Scientist: The target is an S24 family peptidase from Paraburkholderia: MDASKARPVFVVDTSRSLENEEQYAGDSKPVSSVKYASIATDDPGAFLIPVTDATMSPRYRPGEHVLVEPGEKYEAGDDVYVQLRRGERMIRELMSLDGLAIELAAHNCPGEPRVRIPLSDVQFIYYVSHAVPPRRIKTLSLG

The starting nanobody is: EVQLVESGGGLVQAGGSLRLSCVASGITISNRIMAWYRQPPGNERDWVATIPGGVILYADSVKGRFTVSRDNAKNTLYLQMNSLEPEDTATYYCWDDENKIWGQGTLVTVSS

Predicted starting complex, target first:
């Protein structure tokens, strides 16, 4: 990739939910900063998500981010970002896909079985391209 | 329904200026991450600038020549283009990063 074609790709806040808003009594604050990295990607919809646990270590370690490219095709053997209709979100290896279900696995969960999830329970499956190290993440103050 | 509508494109001689507008409906543009992209004829869309808030990030090829601003009262994002070069010829697109949507584009042609 040509680094001269890099553009800002923003971190999406994956921690916000309706539960968090109720806990704050419905109050919200304007965003005072954003996090991003300059990344060469052909996907204008690309975004970053934080890696918050060790389930995909050592490939994706806590403290890193991953590049998610929703417009890219995925296949068995790729890592994917999956959201279930009930709201659960995860980064997993896609082990198999048929017309009815996906089969997912974590890289770093010995003894944890592959999980088969019906496609009817899946809200989205997005391609995960690569890890982005913490030193590449910039914070931009907005105000 | 969220819509972005670009306007202000046209034919201009090299060295000239144009101001593009992107009117948004269905969203309020204040404090949203918005961007301008361009697609030269027969080429891929290229990033031009992003406004995530009070600070604006520009592609190197347009720094010092292009300025992004927003008018919250008119719900409009602007791209002021100065010192235009023939290489700036493209269809210019407004992008809403949160909803991942494009406008329909406005054509800018810079003649030598």
């Amino acid at each position: 990739m040509d680094a001269s074609k890099a553009r800002p790709v923003f971190v999406v806040d994956t921690s916000r939910s309706l539960e968090n808003e109720e806990q704050y009594a419905g109050d919200s604050k304007p965003v005072s900063s954003v996090k991003y990295a300059s990344i060469a990607t052909d996907d204008p919809g690309a975004f970053l998500i934080p890696v918050t646990d060790a389930t995909m270590s050592p490939r994706y370690r806590p403290g890193e981010h991953v590049l998610v490219e929703p417009g890219e095709k995925y296949e068995a053997g790729d890592d994917v970002y999956v959201q279930l209709r009930r709201g659960e979100r995860m980064i997993r290896e896609l082990m198999s896909l048929d017309g009815l279900a996906i089969e997912l696995a974590a890289h770093n969960c010995p003894g944890e079985p592959r999980v088969r999830i019906p496609l009817s329970d899946v809200q989205f499956i997005y391609y995960v391209s690569h890890a982005v190290p913490p030193r590449r993440i910039k914070t931009l103050s907005l105000g | 329904e969220v819509q972005l509508v670009e306007s202000g494109g046209g034919l201009v001689q090299a060295g000239g200026s144009l101001r593009l507008s992107c009117v948004a409906s269905g969203i309020t543009i204040s404090n949203r991450i918005m961007a301008w992209y361009r697609q030269p004829p027969g080429n891929e869309r290229d990033w031009v600038a992003t406004i995530p808030g009070g600070v604006i990030l520009y592609a190197d090829s347009v720094k010092g020549r292009f300025t992004v601003s927003r008018d919250n009262a008119k719900n409009t994002l602007y791209l002021q283009m100065n010192s235009l070069e023939p290489e700036d010829t493209a269809t210019y697109y407004c992008w809403d990063d949160e909803n991942k949507i494009w406008g329909q584009g406005t054509l800018v042609t810079v003649s030598s």

With each chain numbered sequentially, where do they meet?

Colleague: Binder Ile33, Thr50, Pro52, Val55 and Leu57 cover a hydrophobic patch formed by target Pro8, Phe10, Tyr36, Leu140 and Leu142. Binder Tyr37 and Trp47 meet target Arg7, while Trp95, Lys100 and Trp102 lie against the target's Pro44–Gly45 loop. All structures and binding effects here are computed, not measured.

Scientist: What happens with glycine in place of binder Pro52, and glutamate in place of Gly54 and Lys100?

Colleague: In CDR2, Pro52 touches target Phe10, Leu140 and Leu142, and Gly54 grazes Leu142. CDR3's Lys100 meets target Gly45. The modelled interaction gets much weaker, with no reliable pose. Lost packing and charge beside a hydrophobic patch may both contribute.

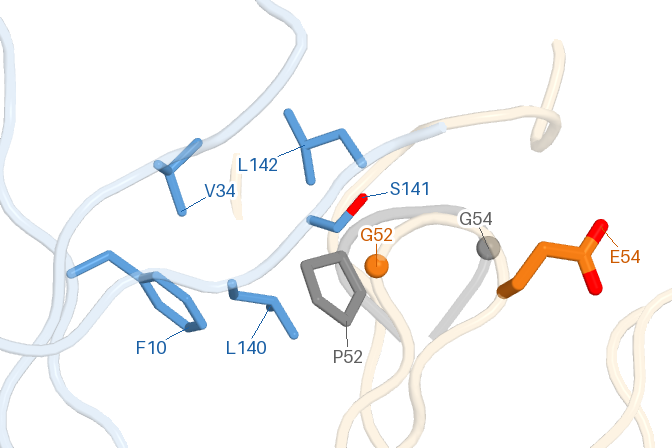
Glycine 52 and glutamate 54 (orange, old side chains gray) are shown with target Phe10, Leu140 and Leu142 (blue). Throughout, dashed lines are the polar contacts of just the one model drawn; the text goes by what most predictions agree on, which may be fewer bonds.

Scientist: And valine in place of Ile33, phenylalanine in place of Thr50, and tryptophan in place of Gly54?

Colleague: Ile33 and Thr50 rest on target Phe10, with Gly54 near Leu142. Predicted binding falls sharply. No dependable pose emerges, perhaps because the rings crowd the patch.

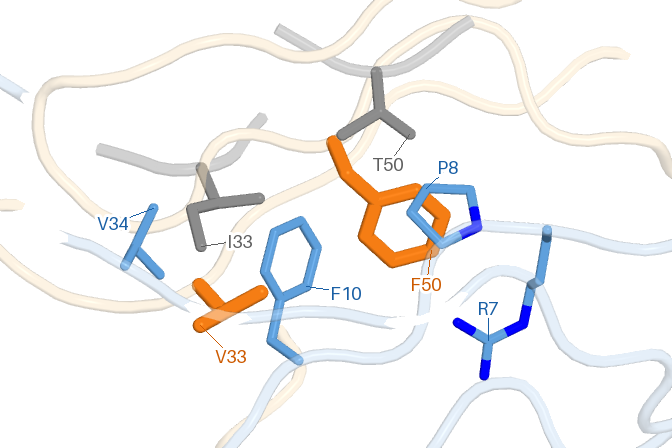
Phenylalanine 50 and valine 33 appear with target Pro8 and Phe10.

Scientist: What about just glycine in place of Lys100?

Colleague: Removing that side chain from target Gly45 is predicted to weaken binding. Glycine makes no lasting contact and the binder shifts, suggesting that lysine's long chain helps seat it.

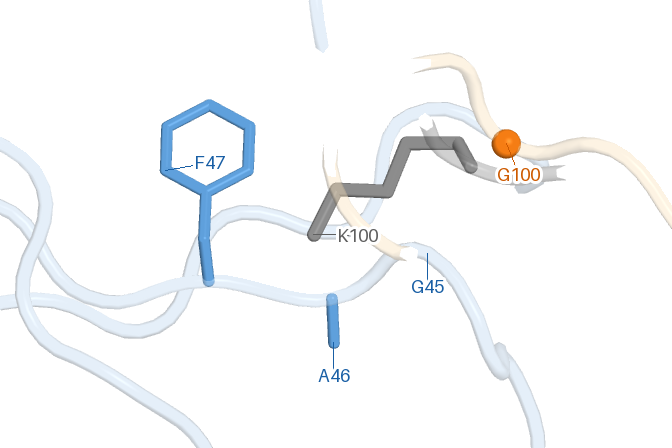
Glycine 100 is shown with target Gly45 and Phe47.

Scientist: Valine in place of Thr50, tryptophan in place of Gly54, and leucine in place of Trp95?

Colleague: The originals lie by target Phe10, Leu142 and Pro44–Gly45, respectively. The modelled interaction is far weaker, and the pose too uncertain to show why.

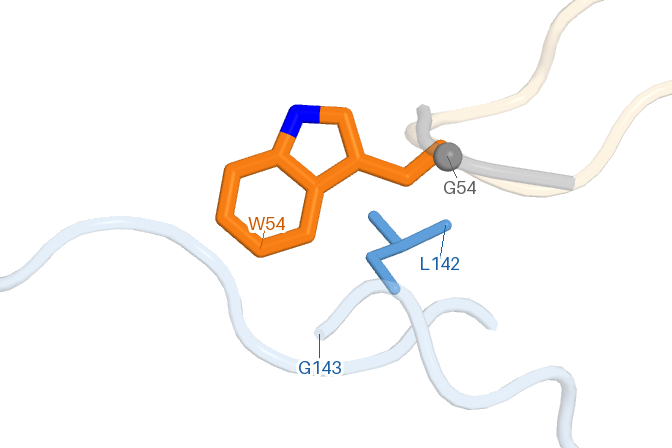
Tryptophan 54, overlaid on the baseline pose, appears with target Leu142.

Scientist: Valine in place of Gly53, alone?

Colleague: Gly53 only brushes target Leu142. This replacement is predicted to weaken binding greatly, leaving no trustworthy pose. CDR2 may need glycine's backbone freedom here.

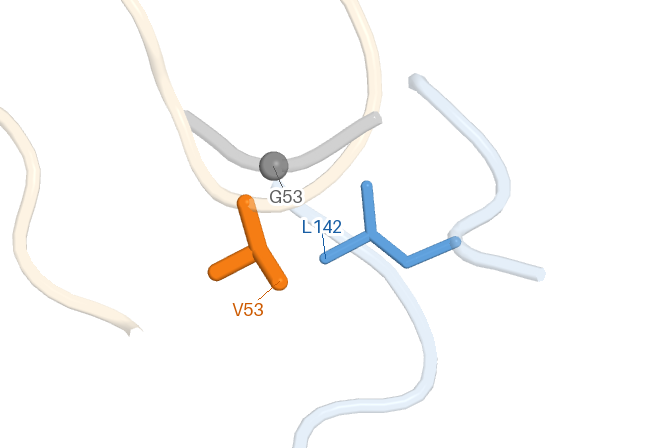
Valine 53 is drawn with target Leu142.

Scientist: Alanine in place of Gly54, asparagine in place of Leu57, and proline in place of Asp97?

Colleague: Leu57 sits against target Pro8, Tyr36 and Leu140, while Gly54 and Asp97 skim target Leu142 and Phe10. Predicted binding is much weaker, with no settled pose. Asparagine may be too polar, or proline may distort CDR3.

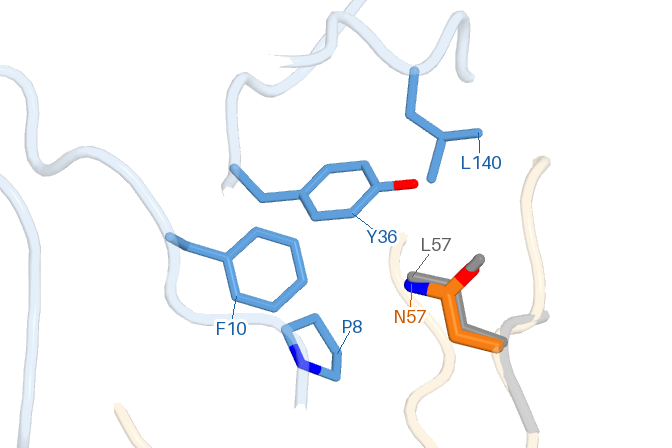
Asparagine 57, overlaid on the baseline pose, appears with target Pro8, Tyr36 and Leu140.

Scientist: How about isoleucine in place of Thr50, methionine in place of Leu57, and tyrosine in place of Lys100?

Colleague: Thr50 and Leu57 cover the hydrophobic patch, and Lys100 meets target Gly45. The modelled interaction weakens greatly. Without a credible pose, contacts cannot explain it.

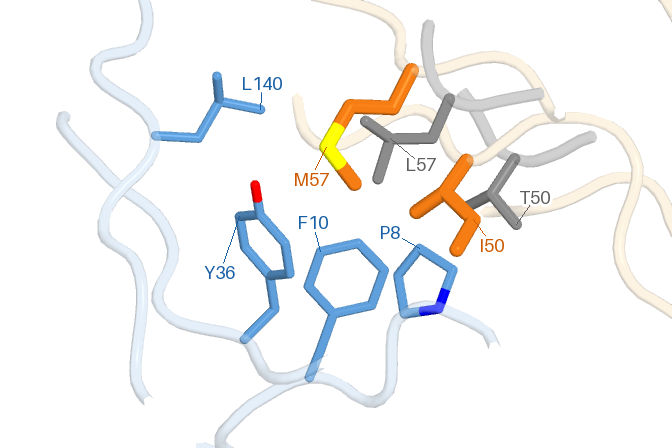
Methionine 57 and isoleucine 50 appear with target Phe10 and Tyr36.

Scientist: Serine in place of Gly53, glutamate in place of Gly54, and glutamine in place of Leu57?

Colleague: Both glycines graze target Leu142, and Leu57 covers the adjoining patch. This mutant is predicted to bind far more weakly. Its placement is uncertain; polar groups plausibly suit this surface poorly.

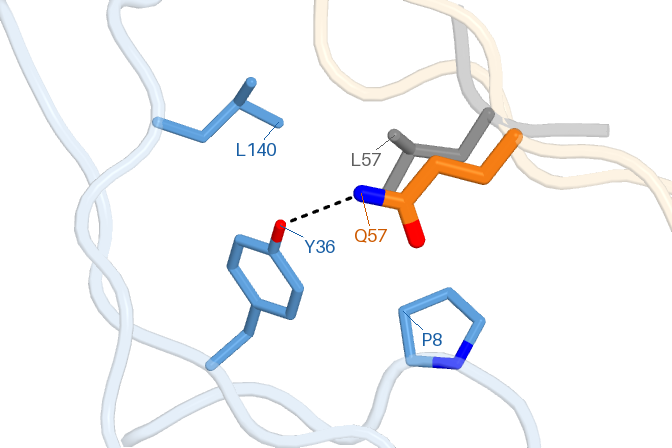
Glutamine 57 is shown with target Pro8, Tyr36 and Leu140.

Scientist: Asparagine in place of Thr28, valine in place of Pro52, and alanine in place of Val55?

Colleague: Thr28 has no consistent partner. Pro52 touches target Phe10, Leu140 and Leu142, and Val55 shares Leu140. The modelled interaction gets much stronger, making this mutant the baseline.

The binder shifts: Val52 meets target Phe10, Val34 and Leu142, Ala55 keeps target Leu140, and Asn28 stays free. Binder Gly54 gains a backbone-to-backbone hydrogen bond with target Leu142. CDR2 may settle more snugly, though no single replacement can take the credit.

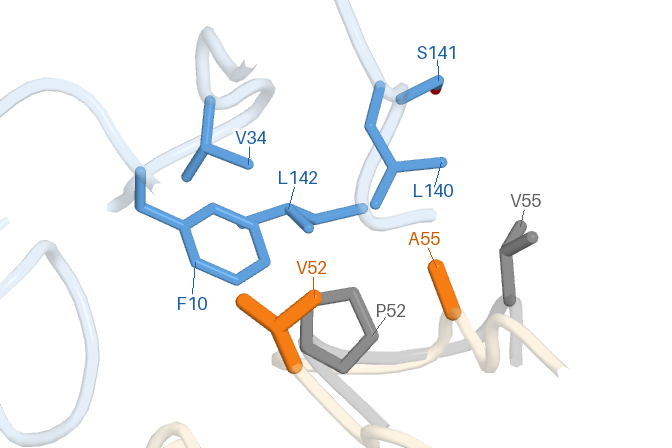
Valine 52 and alanine 55 appear with target Phe10, Val34, Leu140 and Leu142.

Scientist: From there, leucine in place of Asn31, leucine in place of Gly53, and glutamine in place of Lys100?

Colleague: Asn31 is unengaged, while Gly53 borders target Leu142 and Lys100 meets target Gly45. Predicted binding weakens sharply. Leu31 brushes target Ala25, Leu53 touches target Val31 and Leu142, and Gln100 hydrogen-bonds to Gly45's backbone. But the pose shifts, and Leu142 loses its packing with binder Val52 and its bond to Gly54, which may outweigh those gains.

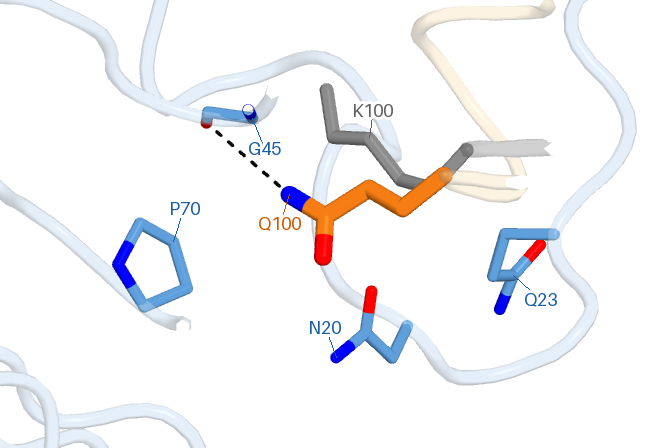
Glutamine 100 is drawn with target Gly45 and Pro70.

Scientist: Isoleucine in place of Asn31, aspartate in place of Arg32, and serine in place of Thr50?

Colleague: Only Thr50 has a regular partner, target Phe10. The modelled interaction is essentially unchanged. Ser50 merely grazes target Pro8, but Ile31 reaches target Lys29 and Leu57 picks up Phe10, possibly compensating. The baseline stays.

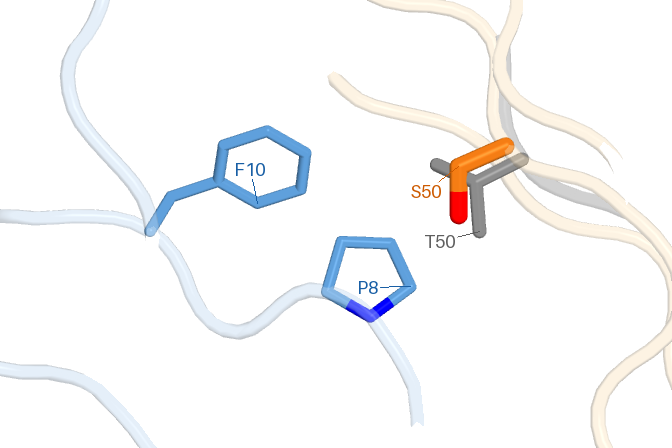
Serine 50 is shown with target Pro8 and Phe10.

Scientist: Leucine in place of Ile29, histidine in place of Arg32, and arginine in place of Lys100?

Colleague: Of these, just Lys100 holds the target, at Gly45. Predicted binding stays about level, so the baseline stands. Leu29 and His32 remain free. Arg100 keeps Gly45 and adds target Pro70, while binder Val52 loses target Val34, perhaps an even trade.

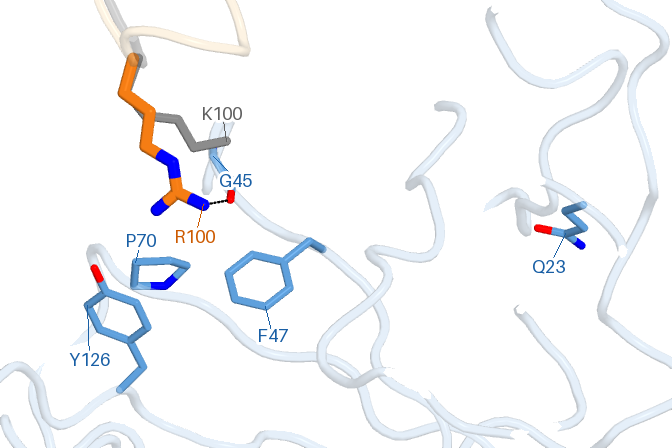
Arginine 100 appears with target Gly45 and Pro70.

Scientist: Valine in place of Ile33, glycine in place of Trp95, and aspartate in place of Glu98?

Colleague: The originals touch target Phe10, Pro44–Gly45 and, faintly, Glu21, respectively. The modelled interaction gets far weaker. The binder moves, and of the three only Val33 keeps its contact. Losing tryptophan's broad ring is a likely cause, though it is not isolated.

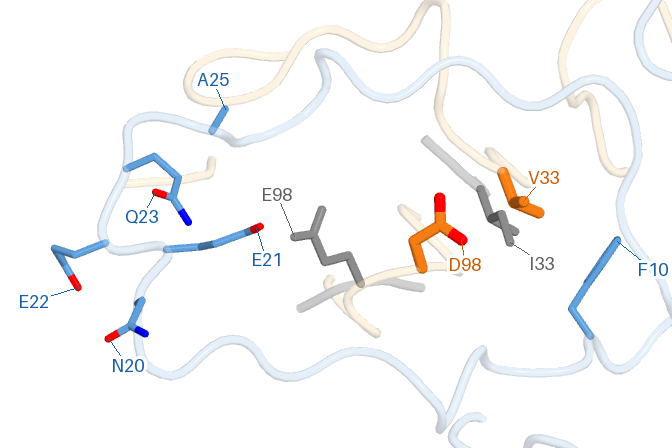
Valine 33 and aspartate 98 appear with target Phe10 and Glu21.

Scientist: And phenylalanine in place of Leu57?

Colleague: Leu57 lies against target Pro8, Tyr36 and Leu140. The replacement is predicted to strengthen binding and joins the baseline. Phe57 keeps those partners, probably filling the hydrophobic space better. Binder Tyr37 and Thr50 gain packing with target Pro44 and Pro8, although binder Asp46 loses a salt bridge to target Lys5, and Gly54's backbone bond disappears.

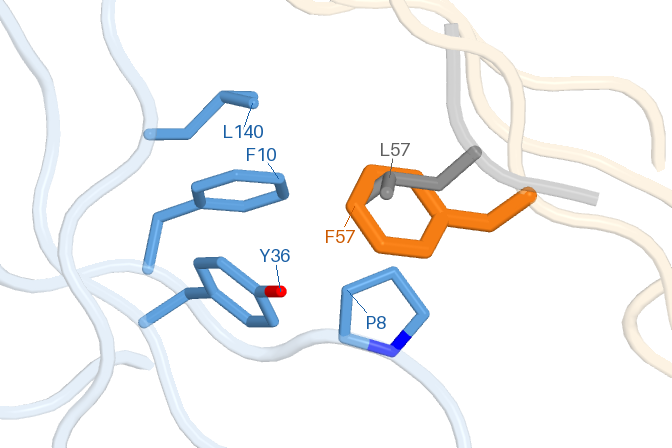
Phenylalanine 57 is shown with target Pro8, Tyr36 and Leu140.

Scientist: Asparagine in place of both Arg32 and Glu98, with phenylalanine in place of Asp97?

Colleague: Arg32 and Glu98 lack stable contacts, and Asp97 grazes target Pro44. The modelled interaction gets stronger, and all three are kept. Both new asparagines hydrogen-bond to target Ser28, and Phe97 lies on target Gly45, which binder Trp95 releases. Binder Asn31 now bonds to Ser28's backbone and touches target Lys29. Short, neutral amides seem to suit this polar loop, but the ring may also contribute.

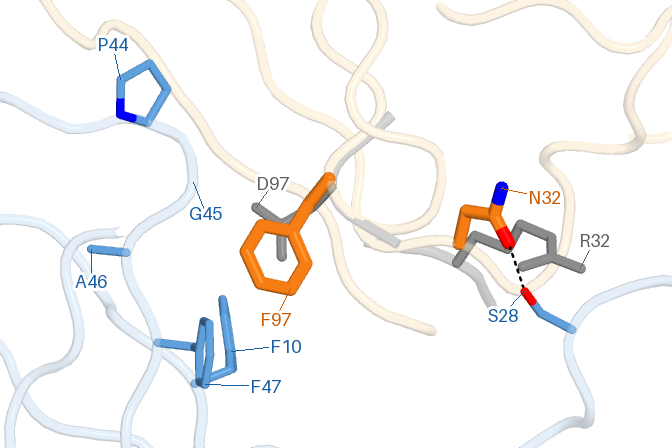
Phenylalanine 97 and asparagine 32 appear with target Ser28, Pro44 and Gly45.

Scientist: Which design is best overall?

Colleague: That mutant, with a confident pose and much stronger predicted binding than the start: EVQLVESGGGLVQAGGSLRLSCVASGINISNNIMAWYRQPPGNERDWVATIVGGAIFYADSVKGRFTVSRDNAKNTLYLQMNSLEPEDTATYYCWDFNNKIWGQGTLVTVSS

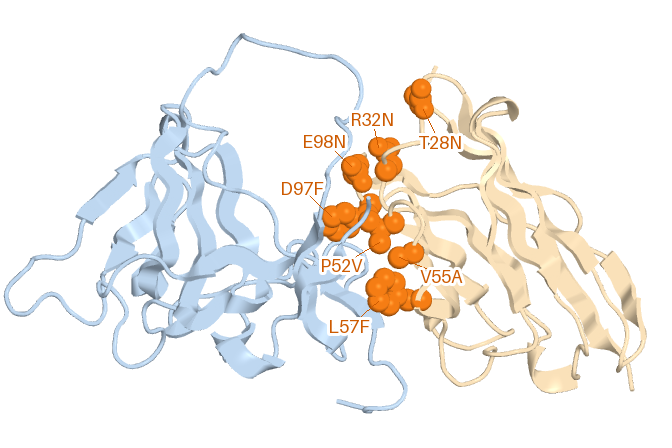
The final complex shows the target in pale blue, the binder in pale orange and changed side chains as orange spheres.

Scientist: So what does this target want?

Colleague: The predictions favor covering its hydrophobic patch with binder Ile33, compact residues at 50, 52 and 55, and aromatic Phe57. They favor aromatic Trp95, Phe97 and Trp102 against target Pro44–Gly45, Tyr37 and Trp47 at target Arg7, and asparagines at binder 31, 32 and 98 around target Ser28.

They disfavor replacing binder Gly53 or stripping the side chain from 100. Bulk at 50, bulk or charge at 54, polarity at 57 and losing Trp95 also look risky, though that evidence comes only from combined replacements.